Side-chain changes in a minibinder against a Brevibacillus ferritin-like protein

The target was a DNA-binding ferritin-like protein from Brevibacillus.

Target sequence: MLGTQTYQGMLHKIGEVKENPIRFDTMQAKQVSDALNPLLASIYTLYHQIKKHHWVVEGPQFRDLHQMLDEFAARLLKLADDLAERITVLAAYPISSPRKQQELCVFPVEEEGVFDLRFMLQNDLQAYQEIIVRYRDVIRLVANTGDFGSEHLLKAQLEQLEFDAHHLEHVLEADTLTRR

Starting binder sequence: MEELIRRIRDILERPENITEEMAEAVLEAGEELKGQADPGDVERIRRLAEEAFEAAQSYRREASLGDPEARRAFRVLLRFEFLVKIIASLVRSQ

Predicted starting complex, target first:
Amino acid sequence: MLGTQTYQGMLHKIGEVKENPIRFDTMQAKQVSDALNPLLASIYTLYHQIKKHHWVVEGPQFRDLHQMLDEFAARLLKLADDLAERITVLAAYPISSPRKQQELCVFPVEEEGVFDLRFMLQNDLQAYQEIIVRYRDVIRLVANTGDFGSEHLLKAQLEQLEFDAHHLEHVLEADTLTRR
Amino acid sequence: MEELIRRIRDILERPENITEEMAEAVLEAGEELKGQADPGDVERIRRLAEEAFEAAQSYRREASLGDPEARRAFRVLLRFEFLVKIIASLVRSQ
């Protein structure tokens, strides 16, 4: 059902890799691209969770958190685009559907509803942490393949994710964060 | 090689008990076997990664509903699945 049989004329499946124009081994390109898609899925999923929190944040810290979360969301969208572009450079195909994002996401997305502020921000930090761990694991894999282009991209993205997680953790350290 | 595969299988027989430490220890064991697996063993390891993925997915619904044990199991099993894929790549002989 997940796009495996319902559509006539499908030219390429997710996970398929063709010869690439950058002289990179196709088996290794498949290995790398298969590892990038869960990162892409996770970044999009976190984007949606962050936007939800941006929309519903209330209380005395509203203005600062509203802006901070919007900036996080904007950075996440840029990371997603750069990941998707890299996947196509490897002659592979990035995932796009919400169904596939849910399937490949490395963290359990927050349930529907509005929760207290501390709980929502803790969920965001936990999601960043899981994504950060997966980035390190993927960098380890990529480094062993010689795909230095992907390695460079992922290291740069990792640094940005760590910085945002750090800022979020500092917000959570303040006893004045919680809603009454 | 058989010991590594057995360790992965044993973990997956009781997936609720997995820890980050267990997952990392399995990766370290796999790193010691770099380049030493024939295609048949590589395929066995890849199938175990698929089993880890399925085990992680069995917790997704409860994890999404906020159950702390399900959230933990989901996260660690999904990471374990990826680490087993890394092992399959590392142990593959040329």

All structures, and all effects of changes on binding, were computed rather than measured.

The binder was first modified through L78F and R79I in helix 4, and its predicted affinity fell sharply. L78 had rested against target V106, with a backbone hydrogen bond to R134, while R79 had touched target V133 and formed a salt bridge with D137. The variant could not be placed reliably. Crowding by the larger ring or loss of the charge pair may have been responsible, and the starting design remained the incumbent.

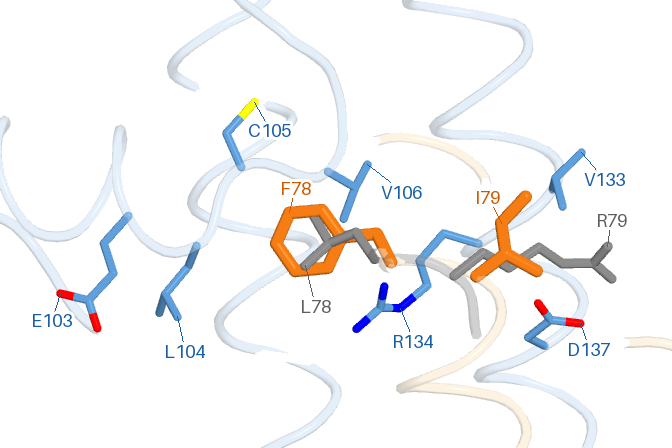
L78F and R79I near target V106, V133, R134 and D137, with old side chains in gray, new ones in orange and target residues in blue. The close-ups each come from a single predicted structure, whose polar contacts are dashed; the text follows the consensus of the predictions, so the two can differ.

Introducing R60L in helix 3 and R92S in a loop left predicted affinity about the same. Position 60 exchanged a hydrogen bond to the backbone of target Q102 for nonpolar contact with P108, and position 92 gave up a marginal contact with target M27. Binder R71 meanwhile engaged target Q126 and E130. These shifts may have offset one another, and the incumbent was kept.

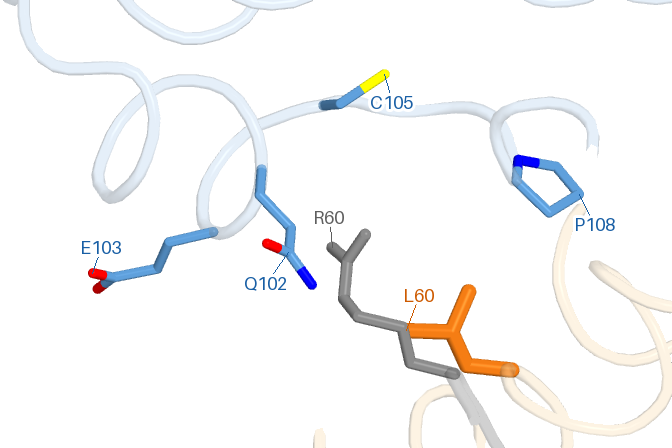
R60L near target Q102 and P108.

The variant with A73K, K85E and I86W, all in helix 4, showed a large gain in predicted affinity and became the incumbent. I86 had lain against target D137, whereas tryptophan reached R140 and L141, where its broad ring could cover both an arginine and a leucine. Positions 73 and 85 had no stable contact before or after, making W86 the likeliest contributor, although it was not tested alone. Elsewhere, binder S64 gained a hydrogen bond to target E111, and R71 a salt bridge to target E130.

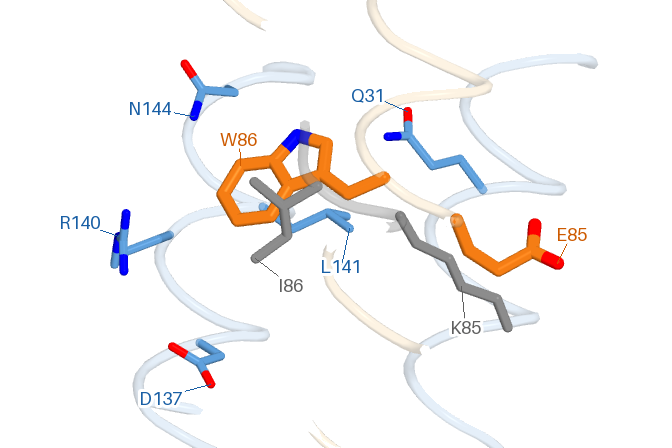
I86W and K85E with target D137, R140 and L141.

When helix 4 of this new incumbent was modified through R71D, R79Y and F82Y, computed affinity dropped steeply. R71 and R79 had paired with target E130 and D137, respectively, and F82 had sat among target R134, D137, V138 and L141. No dependable model of the complex emerged. Plausibly, aspartate was repelled by E130 and the tyrosines suited neither a charge pair nor a partly nonpolar site. The changes were discarded.

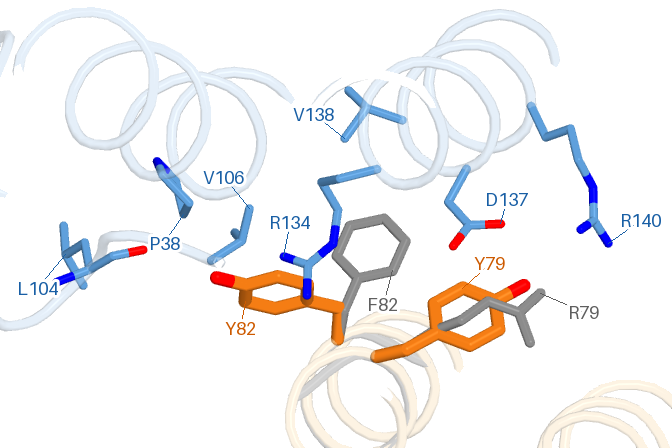
F82Y and R79Y laid onto the incumbent's pose, near target R134, D137 and V138.

Introducing F53N in helix 3 with L78G and W86S in helix 4 greatly lowered predicted affinity, so the incumbent stood. Glycine kept the backbone hydrogen bond to target R134 but had no side chain to meet V106. Serine only grazed target L141 and no longer covered R140, while position 53 lost a faint contact with target E103. The loss of buried surface at 78 and 86 was the probable cause.

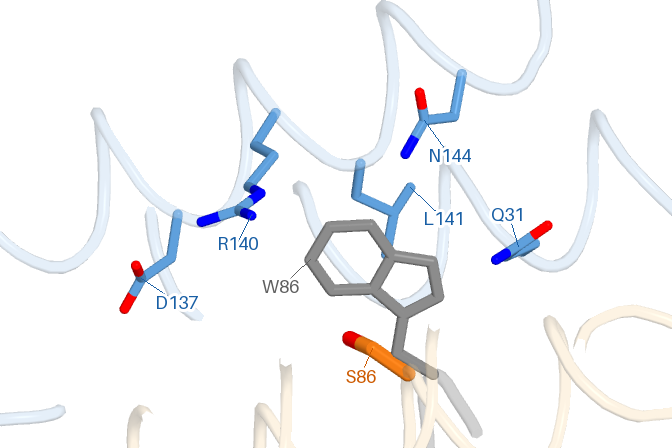
W86S beside target R140 and L141.

The variant with R71M in helix 4 and R92L in the loop, modelled against the target, lost affinity and was set aside. Methionine preserved the contacts with target P108 and Q126 but could not form the salt bridge to E130, and L92 merely brushed target M27, against which arginine had rested. Binder R75 took over the pairing with E130, apparently without making up the difference.

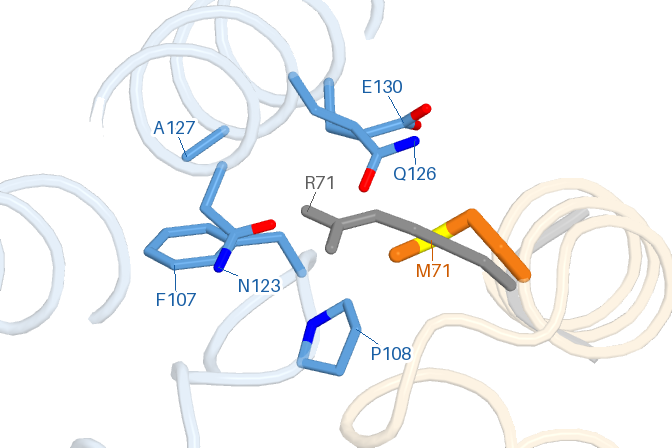
R71M among target P108, Q126 and E130.

Helix 4 was next altered through F82N and W86F, and expected affinity fell. The small, polar N82 retained target D137 but lost R134, V138 and L141. F86 still covered target R140 and L141 and also reached N144, suggesting that the missing ring at 82 was the costlier change. Neither was carried forward.

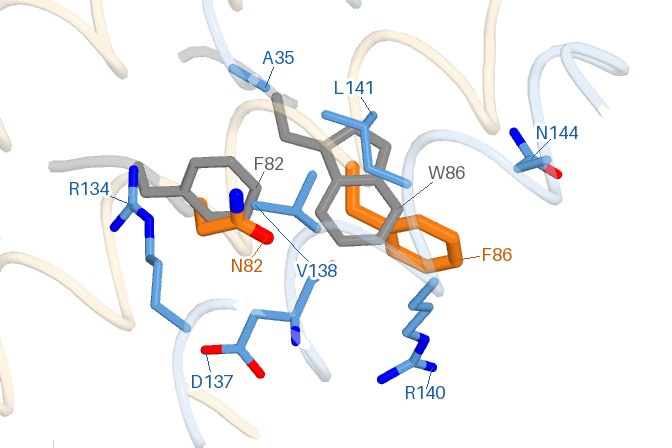
F82N and W86F near target D137, V138, R140 and L141.

Introducing S64N in helix 3, R79H in helix 4 and R92M in the loop reduced predicted affinity severely, and the variant was dropped. N64 lost the hydrogen bond to target E111. Histidine, shorter than arginine and mostly neutral, replaced the salt bridge to target D137 with a hydrogen bond, while M92 maintained contact with target M27. Binder F82 and W86 also parted from target D137 and R140, respectively, hinting that helix 4 had shifted.

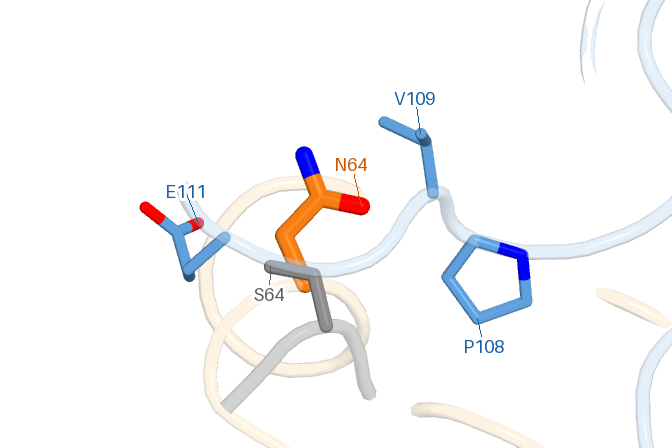
S64N beside target P108, V109 and E111.

For the variant with R71L and R79N in helix 4, the prediction was a large loss of affinity, leaving the incumbent in place. Leucine, like methionine earlier, met target P108 and Q126 without pairing with E130. N79 lost its salt bridge and only skimmed target R134 and D137. Because the variant containing R71M had suffered less, the additional loss probably arose at 79, although the comparison did not isolate it.

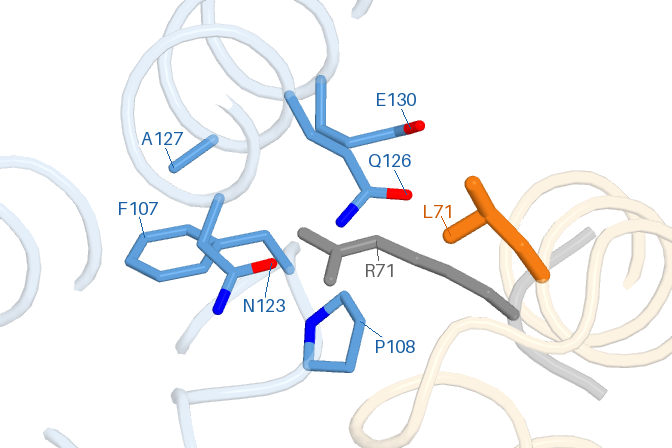
R71L among target P108, Q126 and E130.

The incumbent was modified through S64H in helix 3 and R79D and F82G in helix 4, and its computed affinity fell sharply. The original residues had supplied a hydrogen bond to target E111, a salt bridge to D137 and a ring against V138 and L141. The variant's binding position was uncertain, but an acid facing D137 and a gap in place of the ring were both likely penalties. It was not retained.

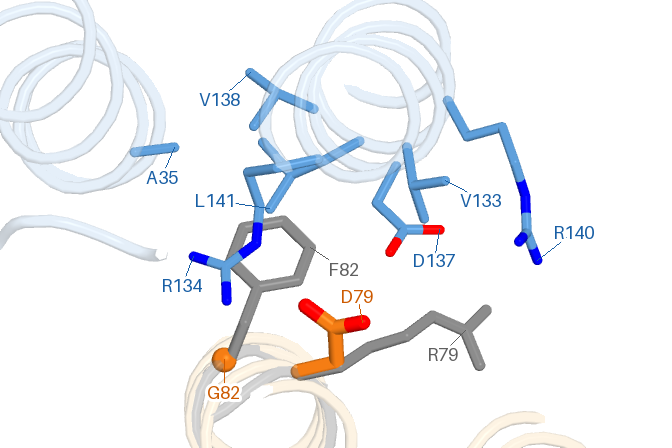
F82G and R79D laid onto the incumbent's pose, near target D137, V138 and L141.

Introducing A63K and L65K into helix 3 greatly weakened predicted binding, and both were rejected. K63 still touched target P108, but K65 lost the contact leucine had made with target E111 and formed no salt bridge despite its complementary charge. The hydrogen bond from binder S64 to E111 also disappeared. Long, charged side chains may have fitted poorly against this target loop.

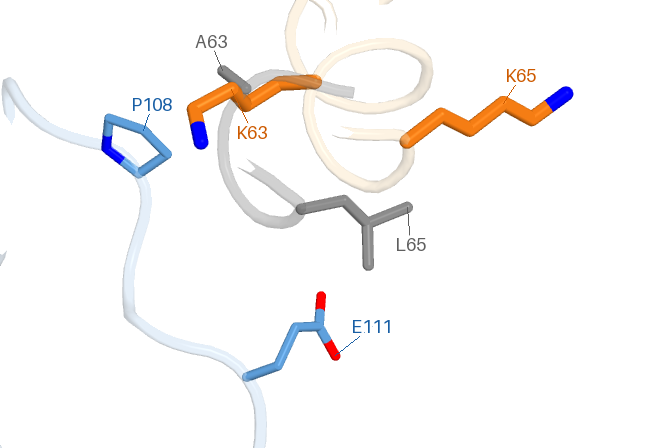
A63K and L65K beside target P108 and E111.

The variant with E62A in helix 3 and L83F in helix 4, modelled against the target, gained affinity and became the incumbent. L83 had made no lasting contact in the previous incumbent, whereas the larger phenylalanine reached target D137. Position 62 had no stable contact either way, so the ring was the more evident explanation, though removing a negative charge may also have helped. Binder R79 regained target V133, and S64 moved its hydrogen bond to the backbone of target V109.

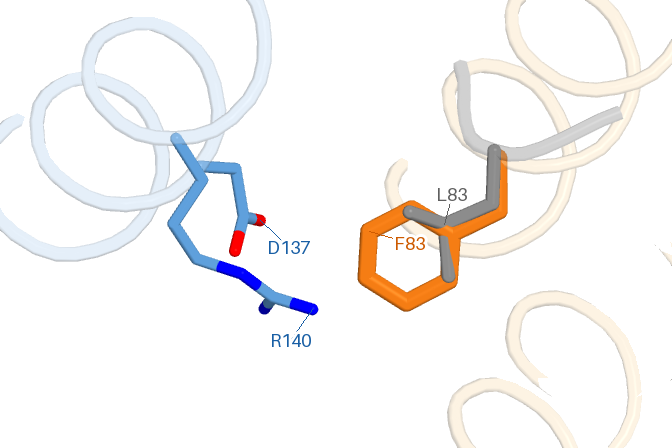
L83F near target D137 and R140.

With helix 4 of that design modified through R71L, R79N and F82Y, predicted affinity dropped steeply. The changes removed the arginines paired with target E130 and D137, along with a hydrogen bond from R71 to target N123, and added a hydroxyl to the ring beside target A35, V138 and L141. No trustworthy arrangement was found, so the new contacts were unknown, and the incumbent was kept.

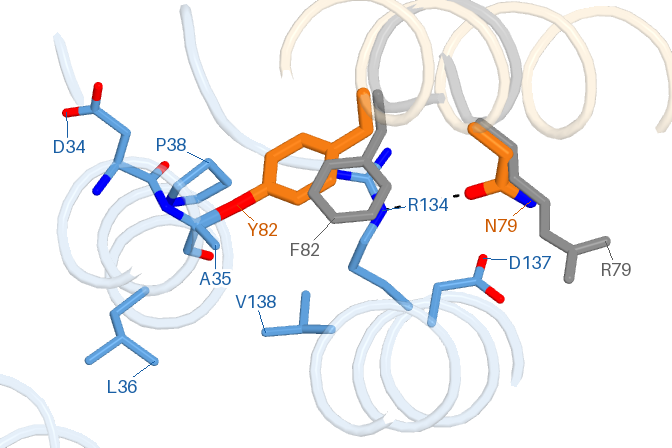
F82Y and R79N near target A35, R134, D137 and V138.

Introducing S64D in helix 3 with F74G and F82D in helix 4 lowered expected affinity by a wide margin. S64 had bonded to the backbone of target V109, F74 had lain against target F107 and P108, and F82 had adjoined target D137 and V138. The complex could not be modelled with confidence. Removing both rings and placing an acid near D137 probably undermined it, and the changes were discarded.

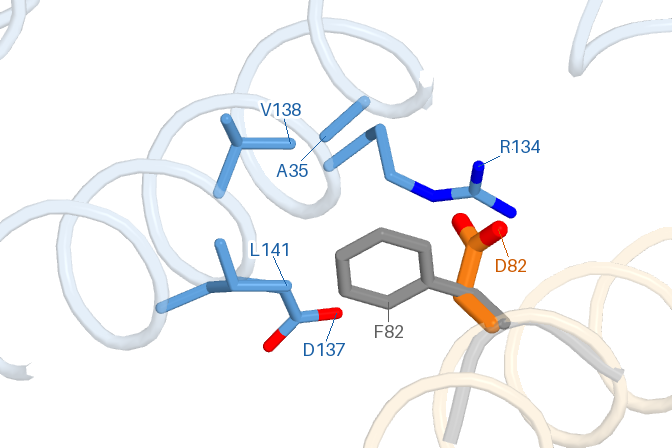
F82D laid onto the incumbent's pose, among target A35, D137, V138 and L141.

The variant with S64Y in helix 3 and W86R in helix 4 showed a large computed loss of affinity and was not adopted. Tyrosine lay against target V109 and E111, its hydrogen bond going to the backbone of E112 instead of V109. R86 kept target L141 but lost R140, which also ceased to pair with binder E24. Repulsion between the arginines was a reasonable explanation, though a cost from Y64 could not be excluded.

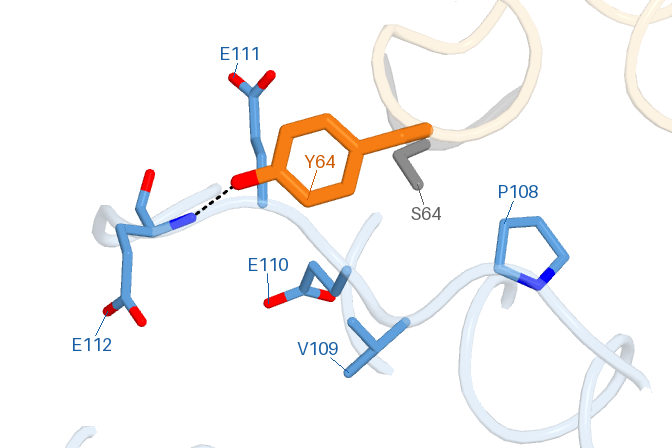
S64Y beside target V109, E111 and E112.

The binder was modified through F53Y and A63S in helix 3 and F83N in helix 4, and its predicted affinity fell far below the incumbent's. Y53 turned a faint contact with target E103 into a hydrogen bond to its backbone, and S63 stayed against target P108, but N83 lost target D137. The contacts did not fully explain so large a fall.

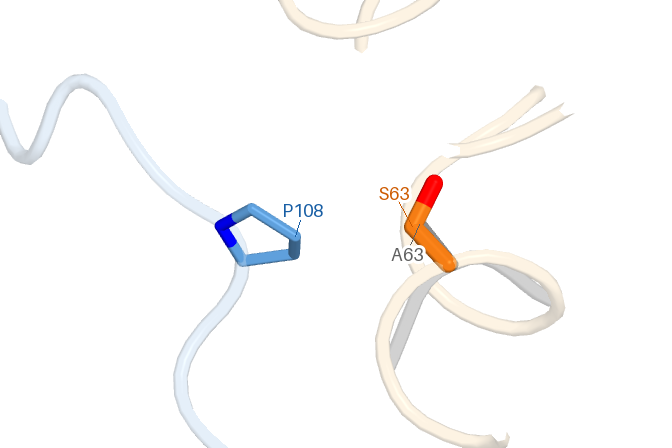
A63S beside target P108.

The best design therefore carried E62A, A73K, L83F, K85E and I86W. It was predicted to bind far better than the start, with a confidently modelled interface.

Final binder sequence: MEELIRRIRDILERPENITEEMAEAVLEAGEELKGQADPGDVERIRRLAEEAFEAAQSYRRAASLGDPEARRKFRVLLRFEFFVEWIASLVRSQ

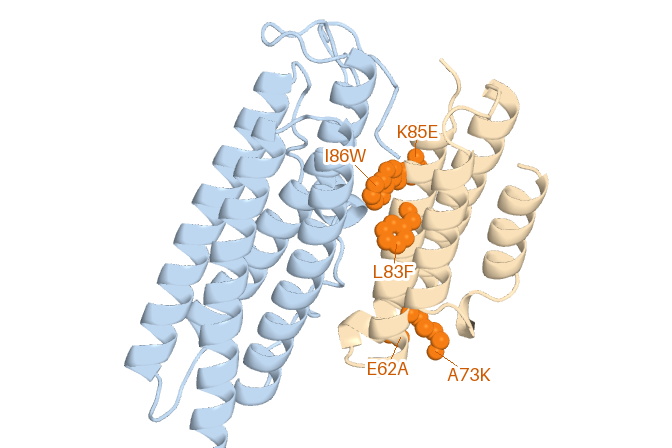
The final complex, with the target in pale blue, the binder in pale orange and side chains that differ from the start as orange spheres.

Overall, the predictions favored an interface carried by binder helix 4, although the role of each position was inferred from combined changes. Aromatic side chains suited the target helix spanning R134 to L141: phenylalanine at 82 and 83, and tryptophan at 86. Arginines at 71 and 79 supplied the reach and charge to pair with target E130 and D137. The target loop from V106 to E111 was best met by nonpolar F74, L78 and L65, a small A63 and a hydrogen-bonding S64, while 60 and 92 tolerated leucine and serine, respectively. The predictions argued against replacing R71 or R79, substituting F82 even with tyrosine, shrinking the nonpolar side chains at the interface, or placing positive charge at 63, 65 or 86.